A methionine sits just past the end of a β-strand on the target, a DUF306 domain-containing protein from Acinetobacter. An 84-residue minibinder meets that methionine, pairs its first strand with the target's strand and lays its first helix across the neighboring sheet. All structures and outcomes here are computed predictions, untested by experiment.

Target sequence: MLKQLFVAGLISTALALTACETVPTQIQQEKSLALMQNKIWILTHIGAVEYKTDPSAHNVPSIQFDAATLRFTGADGCNRLLGSYTVKGYQLDLGQIASTKMMCENTTELAEKYNHALSQVAGYQSYNRTLKLLDRNGNVVLRYALK

Starting binder: DLFPYGPPAIEIDVNGKKFTIEIEAIGGFIYVEIKQTVTDEERKEIVKMLRELIELIESEKIKEVLRKFADELEKGKKSYKAKN

Predicted structure:
Amino acid sequence: MLKQLFVAGLISTALALTACETVPTQIQQEKSLALMQNKIWILTHIGAVEYKTDPSAHNVPSIQFDAATLRFTGADGCNRLLGSYTVKGYQLDLGQIASTKMMCENTTELAEKYNHALSQVAGYQSYNRTLKLLDRNGNVVLRYALK
Amino acid sequence: DLFPYGPPAIEIDVNGKKFTIEIEAIGGFIYVEIKQTVTDEERKEIVKMLRELIELIESEKIKEVLRKFADELEKGKKSYKAKN
């Protein structure tokens, strides 16, 4: 009780400063996060390069962000991926990754490029049926379409 | 899974270290092991992440084997042998 009231007091002070600037921003951030979570996103681009992906293909490059567990899951064109994530505003940090390690003759280069781009992720933007993952400089490193 | 043999390895990152779980089918058996030294703290995190990753694997045979390996790893064992 007392600890919650102290935290609420500090949050209220921070929100007062932020509320002068960012109340619509906080609502937009919450909507953007909800749009990203609990959906399957299928890769369309790495950087500026378009990949024509078959959504029915085995281990198609994809990502899903679970809101309850704060885990992401997906595939890189070859292997299954699992990791944690955290979000603060539009900042997105991908955590420790577990993966299968199969050899895939036709998708080795794609998987390498995809995983390199994933390692650069520091932010996100979601709008309608599009998800963009951004590096720390704001460059789009990955683009997805909603499945 | 279109390929019933499953992956030859699983890699798990724990606190910046990469741990490899090797999977090999020889002579009608499936062998699973971690050759690296694993601390108790690392073992707990590896087991937790492994149990979650297992559910993403399509081969029911490999999932069964890996679940049993996860149980053995939790007890401190670093290898498991199953009939294929």

At the start, binder A9, E11 and D13 form backbone hydrogen bonds with target K101, S99 and I97, respectively, while binder P7 and P8 touch the target methionine, M102. Each trial makes a replacement in the best design so far, called the baseline.

## Trial 1: I10F

Versus the baseline, I10F is predicted to bind far worse. Binder I10 lies in the first strand against target T100, and with phenylalanine there the binder has no reliable placement. The larger aromatic ring may not fit beside the paired strands, and isoleucine stays.

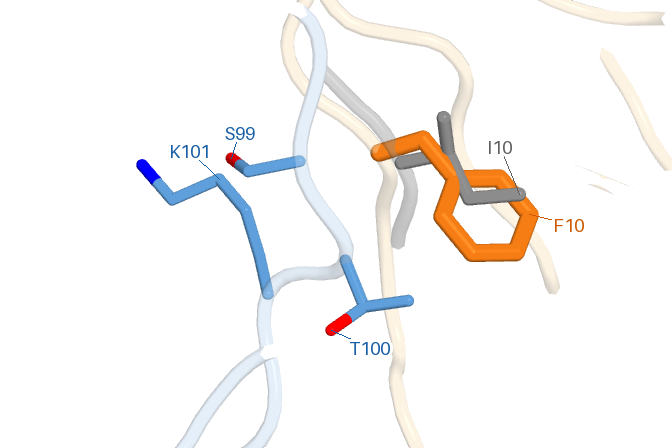
I10F, with the old side chain in gray, the new one in orange and target S99, T100 and K101 in blue. These views use one predicted model apiece and draw its polar contacts as dashes; the text follows the consensus of the predictions, so the two can differ.

## Trial 2: L53N

Relative to the baseline, L53N is predicted to strongly disfavor complex formation. Binder L53 reaches from the first helix to target L82, A98 and S99, whereas the asparagine variant finds no convincing position. A polar amide is probably a poor partner for this largely nonpolar patch, and the replacement is dropped.

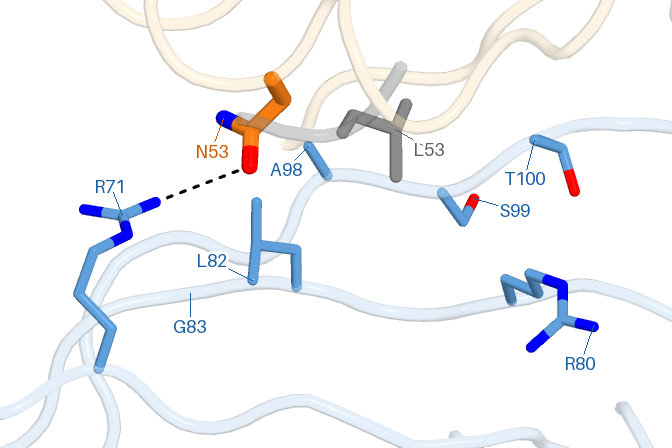
L53N amid target R71, R80, L82, G83, A98, S99 and T100.

## Trial 3: L53V

The binder with L53V is expected to underperform the baseline, though less severely than with asparagine. Its position on the target is again uncertain. Valine keeps the nonpolar character but may be too short to span target L82, A98 and S99, and it generally suits helices less well. Leucine remains.

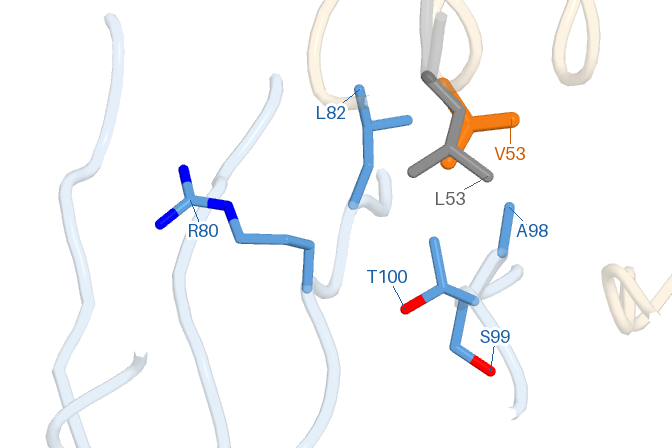
L53V with target R80, L82, A98, S99 and T100.

## Trial 4: D13N

Modeling suggests that with D13N the binder retains about the baseline's affinity. This first-strand position keeps its backbone pairing with target I97, and asparagine adds a hydrogen bond to that residue's backbone. The addition brings no evident benefit, so aspartate stays.

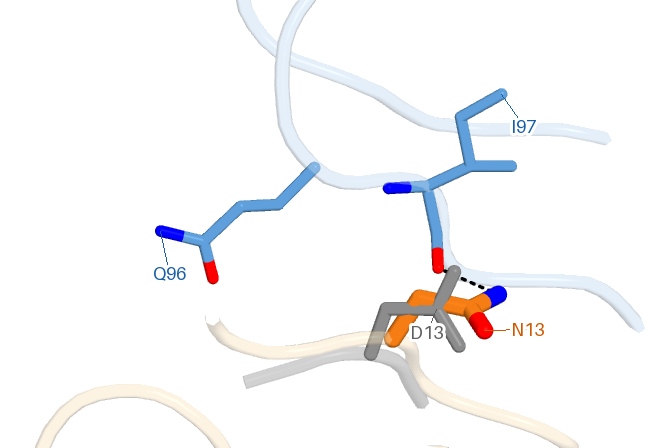
D13N beside target Q96 and I97.

## Trial 5: L2K

Against the baseline, the L2K variant roughly ties on predicted affinity. Binder position 2 lies in the N-terminal loop, where neither leucine nor the positively charged lysine holds a lasting contact with the target. The baseline is unchanged.

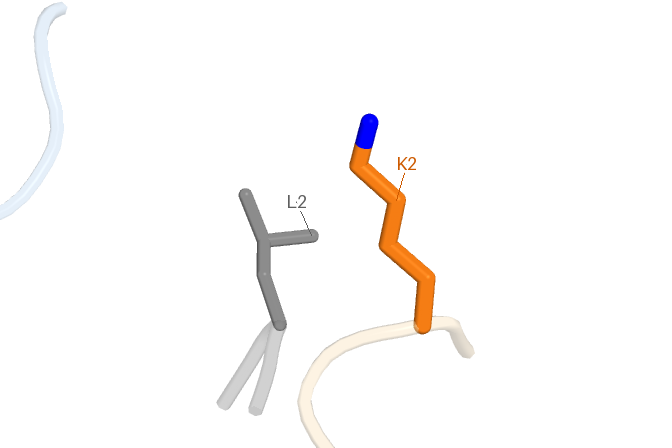
L2K, with the old binder laid onto the new pose and no target residue near enough to draw.

## Trial 6: L2T

L2T leaves predicted target engagement comparable to the baseline. Threonine has no stable target partner either. Elsewhere, binder E58 gains a salt bridge with target R80, but the design as a whole does not advance, and L2 stays.

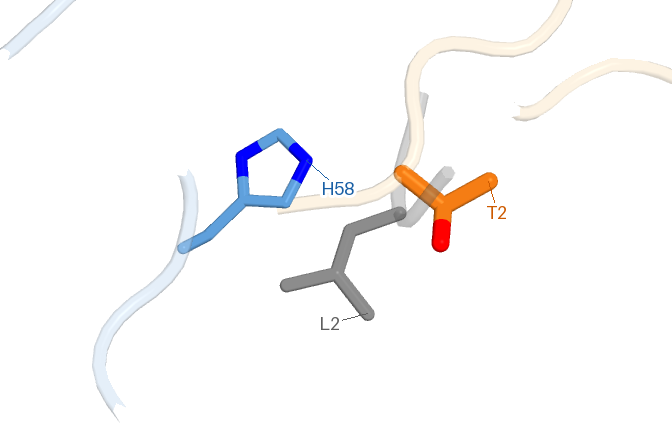
L2T with target H58.

## Trial 7: E72R

Versus the baseline, E72R is predicted to bind about equally well. The position is in the binder's second helix and lacks a persistent target contact with either side chain, which probably explains why reversing its charge matters so little. The replacement is not kept.

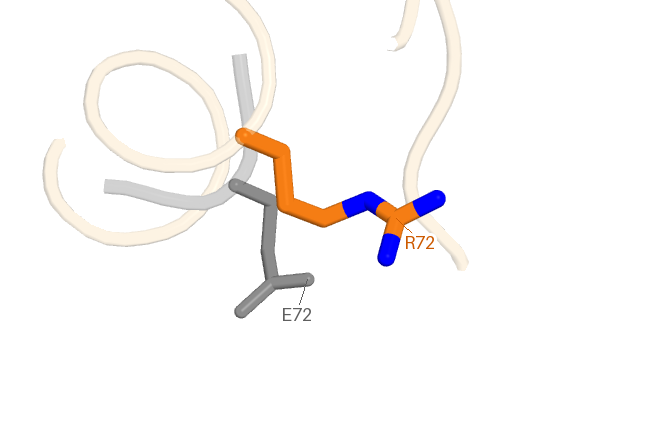
E72R, with no target residue close enough to show.

## Trial 8: M49R

Relative to the baseline, M49R is expected to disfavor complex formation. Binder M49, in the first helix, rests against target Q96 and A98, but the arginine variant cannot be placed with confidence. A bulky charged group may be hard to accommodate where a nonpolar chain meets the target strand. Methionine is retained.

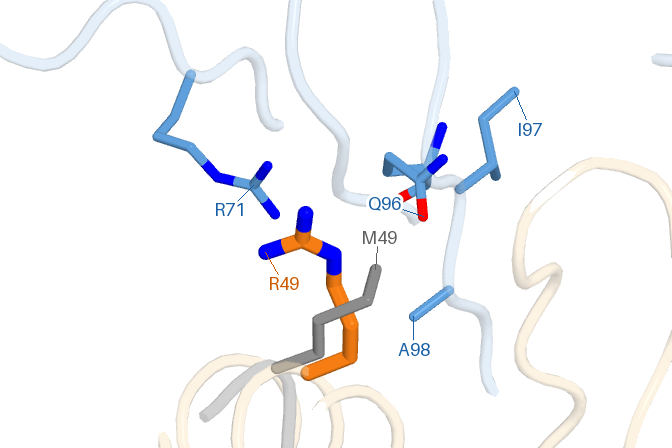
M49R near target R71, Q96, I97 and A98.

## Trial 9: M49L

The binder with M49L is predicted to outbind the baseline by a wide margin. Leucine lies against target I97, whereas methionine touches Q96 and A98. Binder D13 also settles against target I97, while binder I12 loses its contact with target A98.

Leucine is nonpolar like methionine, but shorter and less flexible, and it may let the helix and strand seat better around target I97. M49L enters the baseline.

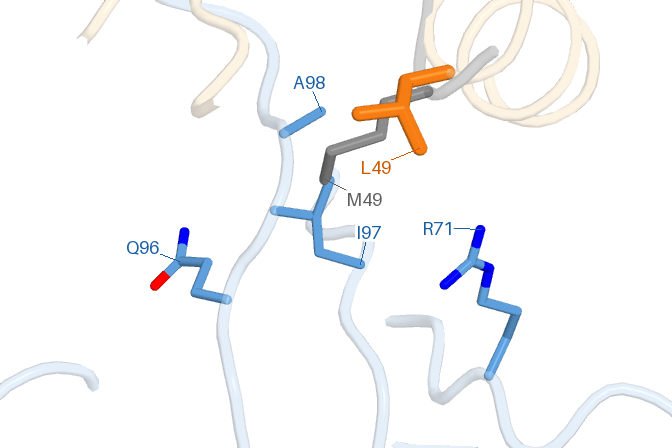
M49L near target R71, Q96, I97 and A98.

## Trial 10: I10Q

Modeling suggests that with I10Q the binder loses much of the baseline's affinity. Binder I10 only grazes target S99, T100 and K101 in this baseline, yet glutamine leaves the complex without a dependable arrangement.

Such light contacts do not explain the size of the loss. Since phenylalanine also fares badly, the strand may depend on a compact, β-branched, nonpolar residue here. Isoleucine stays.

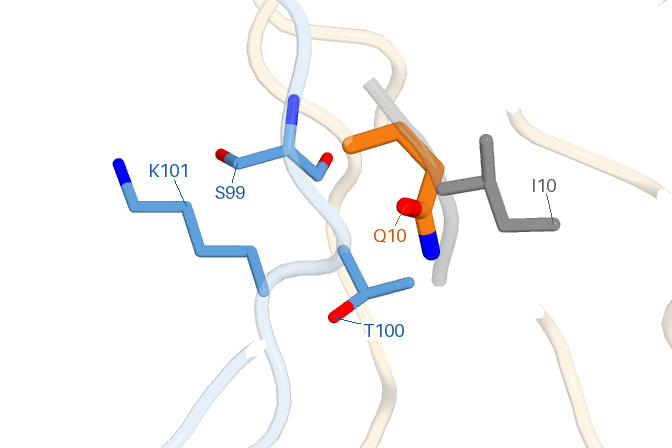
I10Q alongside target S99, T100 and K101.

## Trial 11: E58D

Against the baseline, the E58D variant comes out about even on predicted affinity. Binder E58, in the loop after the first helix, touches target H58 and hydrogen-bonds to it. The shorter aspartate instead forms a salt bridge with target R80. The exchange may roughly balance out, and glutamate is kept.

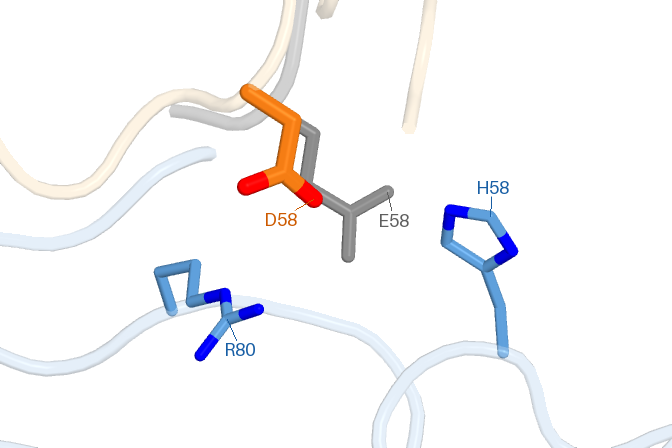
E58D with target H58 and R80.

## Trial 12: D13N

D13N, now in a binder carrying L49, leaves computed target engagement similar to the baseline. Aspartate and asparagine both pair with the backbone of target I97 and rest against that residue. The negative charge therefore seems dispensable, but the baseline keeps D13.

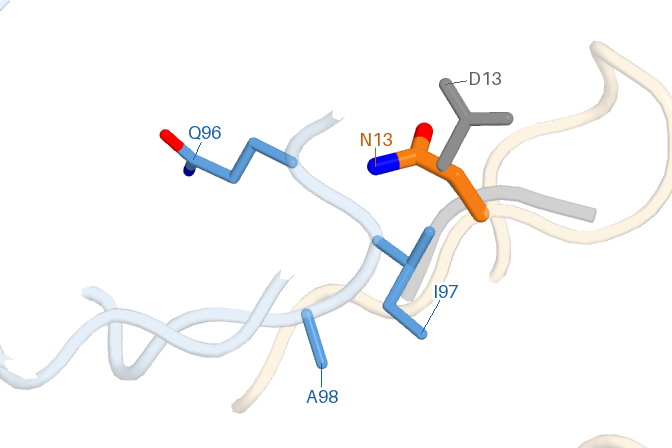
D13N beside target Q96, I97 and A98.

## Trial 13: F3R

Versus the baseline, F3R is expected to bind about as well. Neither the aromatic ring nor the charged arginine engages the target consistently from the binder's N-terminal loop, echoing the tolerance at position 2. Phenylalanine remains.

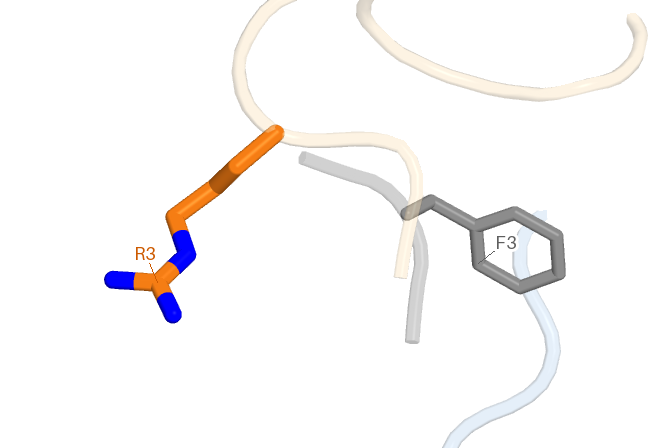
F3R, with the old binder superimposed on the new pose and no target residue within drawing range.

## Trial 14: E24V

Relative to the baseline, E24V is predicted to favor complex formation. Binder position 24, in the second strand, has no sustained target contact before or after, so the contacts do not explain the gain. Valine generally suits β-strands and might steady the binder's own sheet. E24V joins M49L in the baseline.

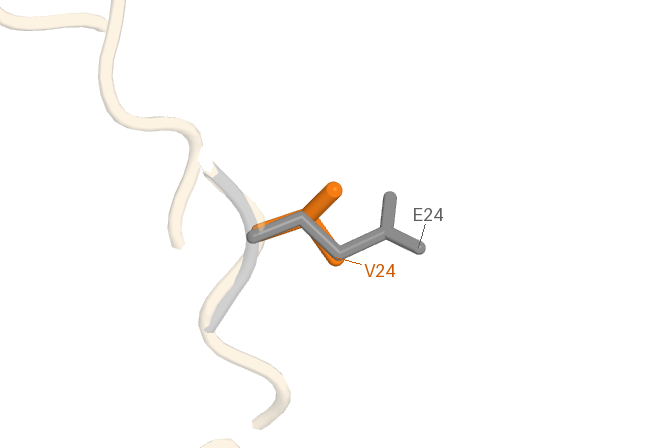
E24V, with no target residue near enough to appear.

## Trial 15: P8L

The binder with P8L is predicted to outbind the baseline. Proline, in the binder's first strand, touches target K101 and M102. Leucine instead makes a backbone hydrogen bond with target K101 and lies against M103.

Proline lacks the backbone NH that other residues can donate, so replacing it plausibly extends the strand pairing, and leucine is also a suitable nonpolar partner for methionine. The trial does not separate these effects. P8L is carried forward.

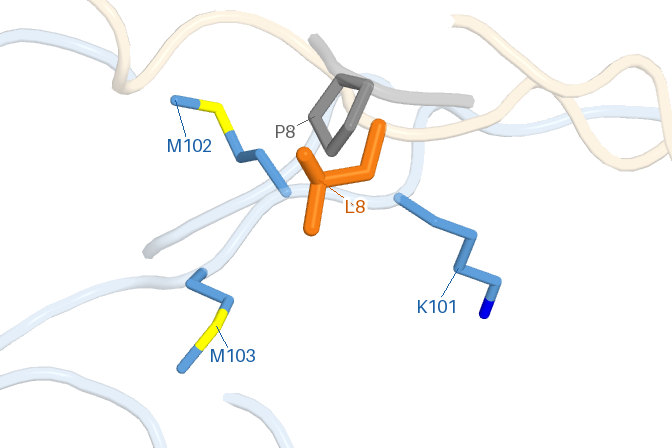
P8L with target K101, M102 and M103.

## Trial 16: Y5F

Modeling suggests that with Y5F the binder keeps roughly the baseline's affinity. Either ring only brushes target M102 from the N-terminal loop, so the tyrosine hydroxyl appears to add little. Binder I10 loses its contact with target T100 at no clear cost. Tyrosine stays.

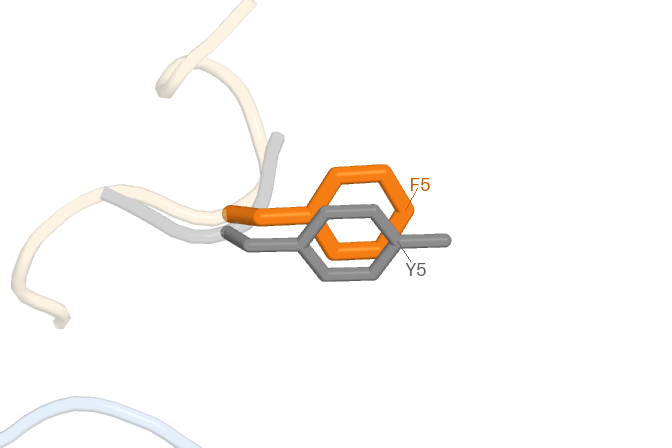
Y5F, with no target residue close enough to draw.

## The resulting design

The best design overall is P8L+E24V+M49L. It is predicted to bind far better than the starting binder, and its interface is modeled with confidence.

Final binder: DLFPYGPLAIEIDVNGKKFTIEIVAIGGFIYVEIKQTVTDEERKEIVKLLRELIELIESEKIKEVLRKFADELEKGKKSYKAKN

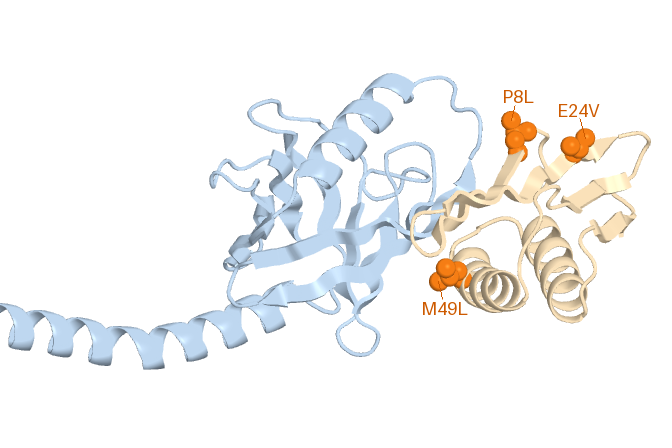
The whole final complex, with the target in pale blue, the binder in pale orange and the side chains that differ from the start as orange spheres.

## What this target wants

The predictions favor a binder strand that pairs with the target's, joining binder L8 and A9 to target K101, E11 to S99 and D13 to I97 through their backbones. Leucine is preferred to proline at binder position 8, where it also reaches target M103. Position 10 does best with isoleucine, while position 13 accepts aspartate or asparagine.

On the binder's first helix, the predictions favor leucine at position 49, against target I97, and at position 53, against target L82, A98 and S99. Binder E52 forms a salt bridge with target R71, binder L56 contacts target T73 and R80, and binder P7 and I57 touch target T100, though no trial varies these residues. Either acidic side chain serves at binder position 58, near target H58 and R80. Away from the interface, valine is favored over glutamate at binder position 24, while the replacements tried at positions 2, 3, 5 and 72 make little difference.

The predictions argue against an aromatic ring or a polar amide at binder position 10, arginine at position 49, and asparagine or the shorter valine at position 53. At these positions they favor a medium-sized, branched, nonpolar side chain.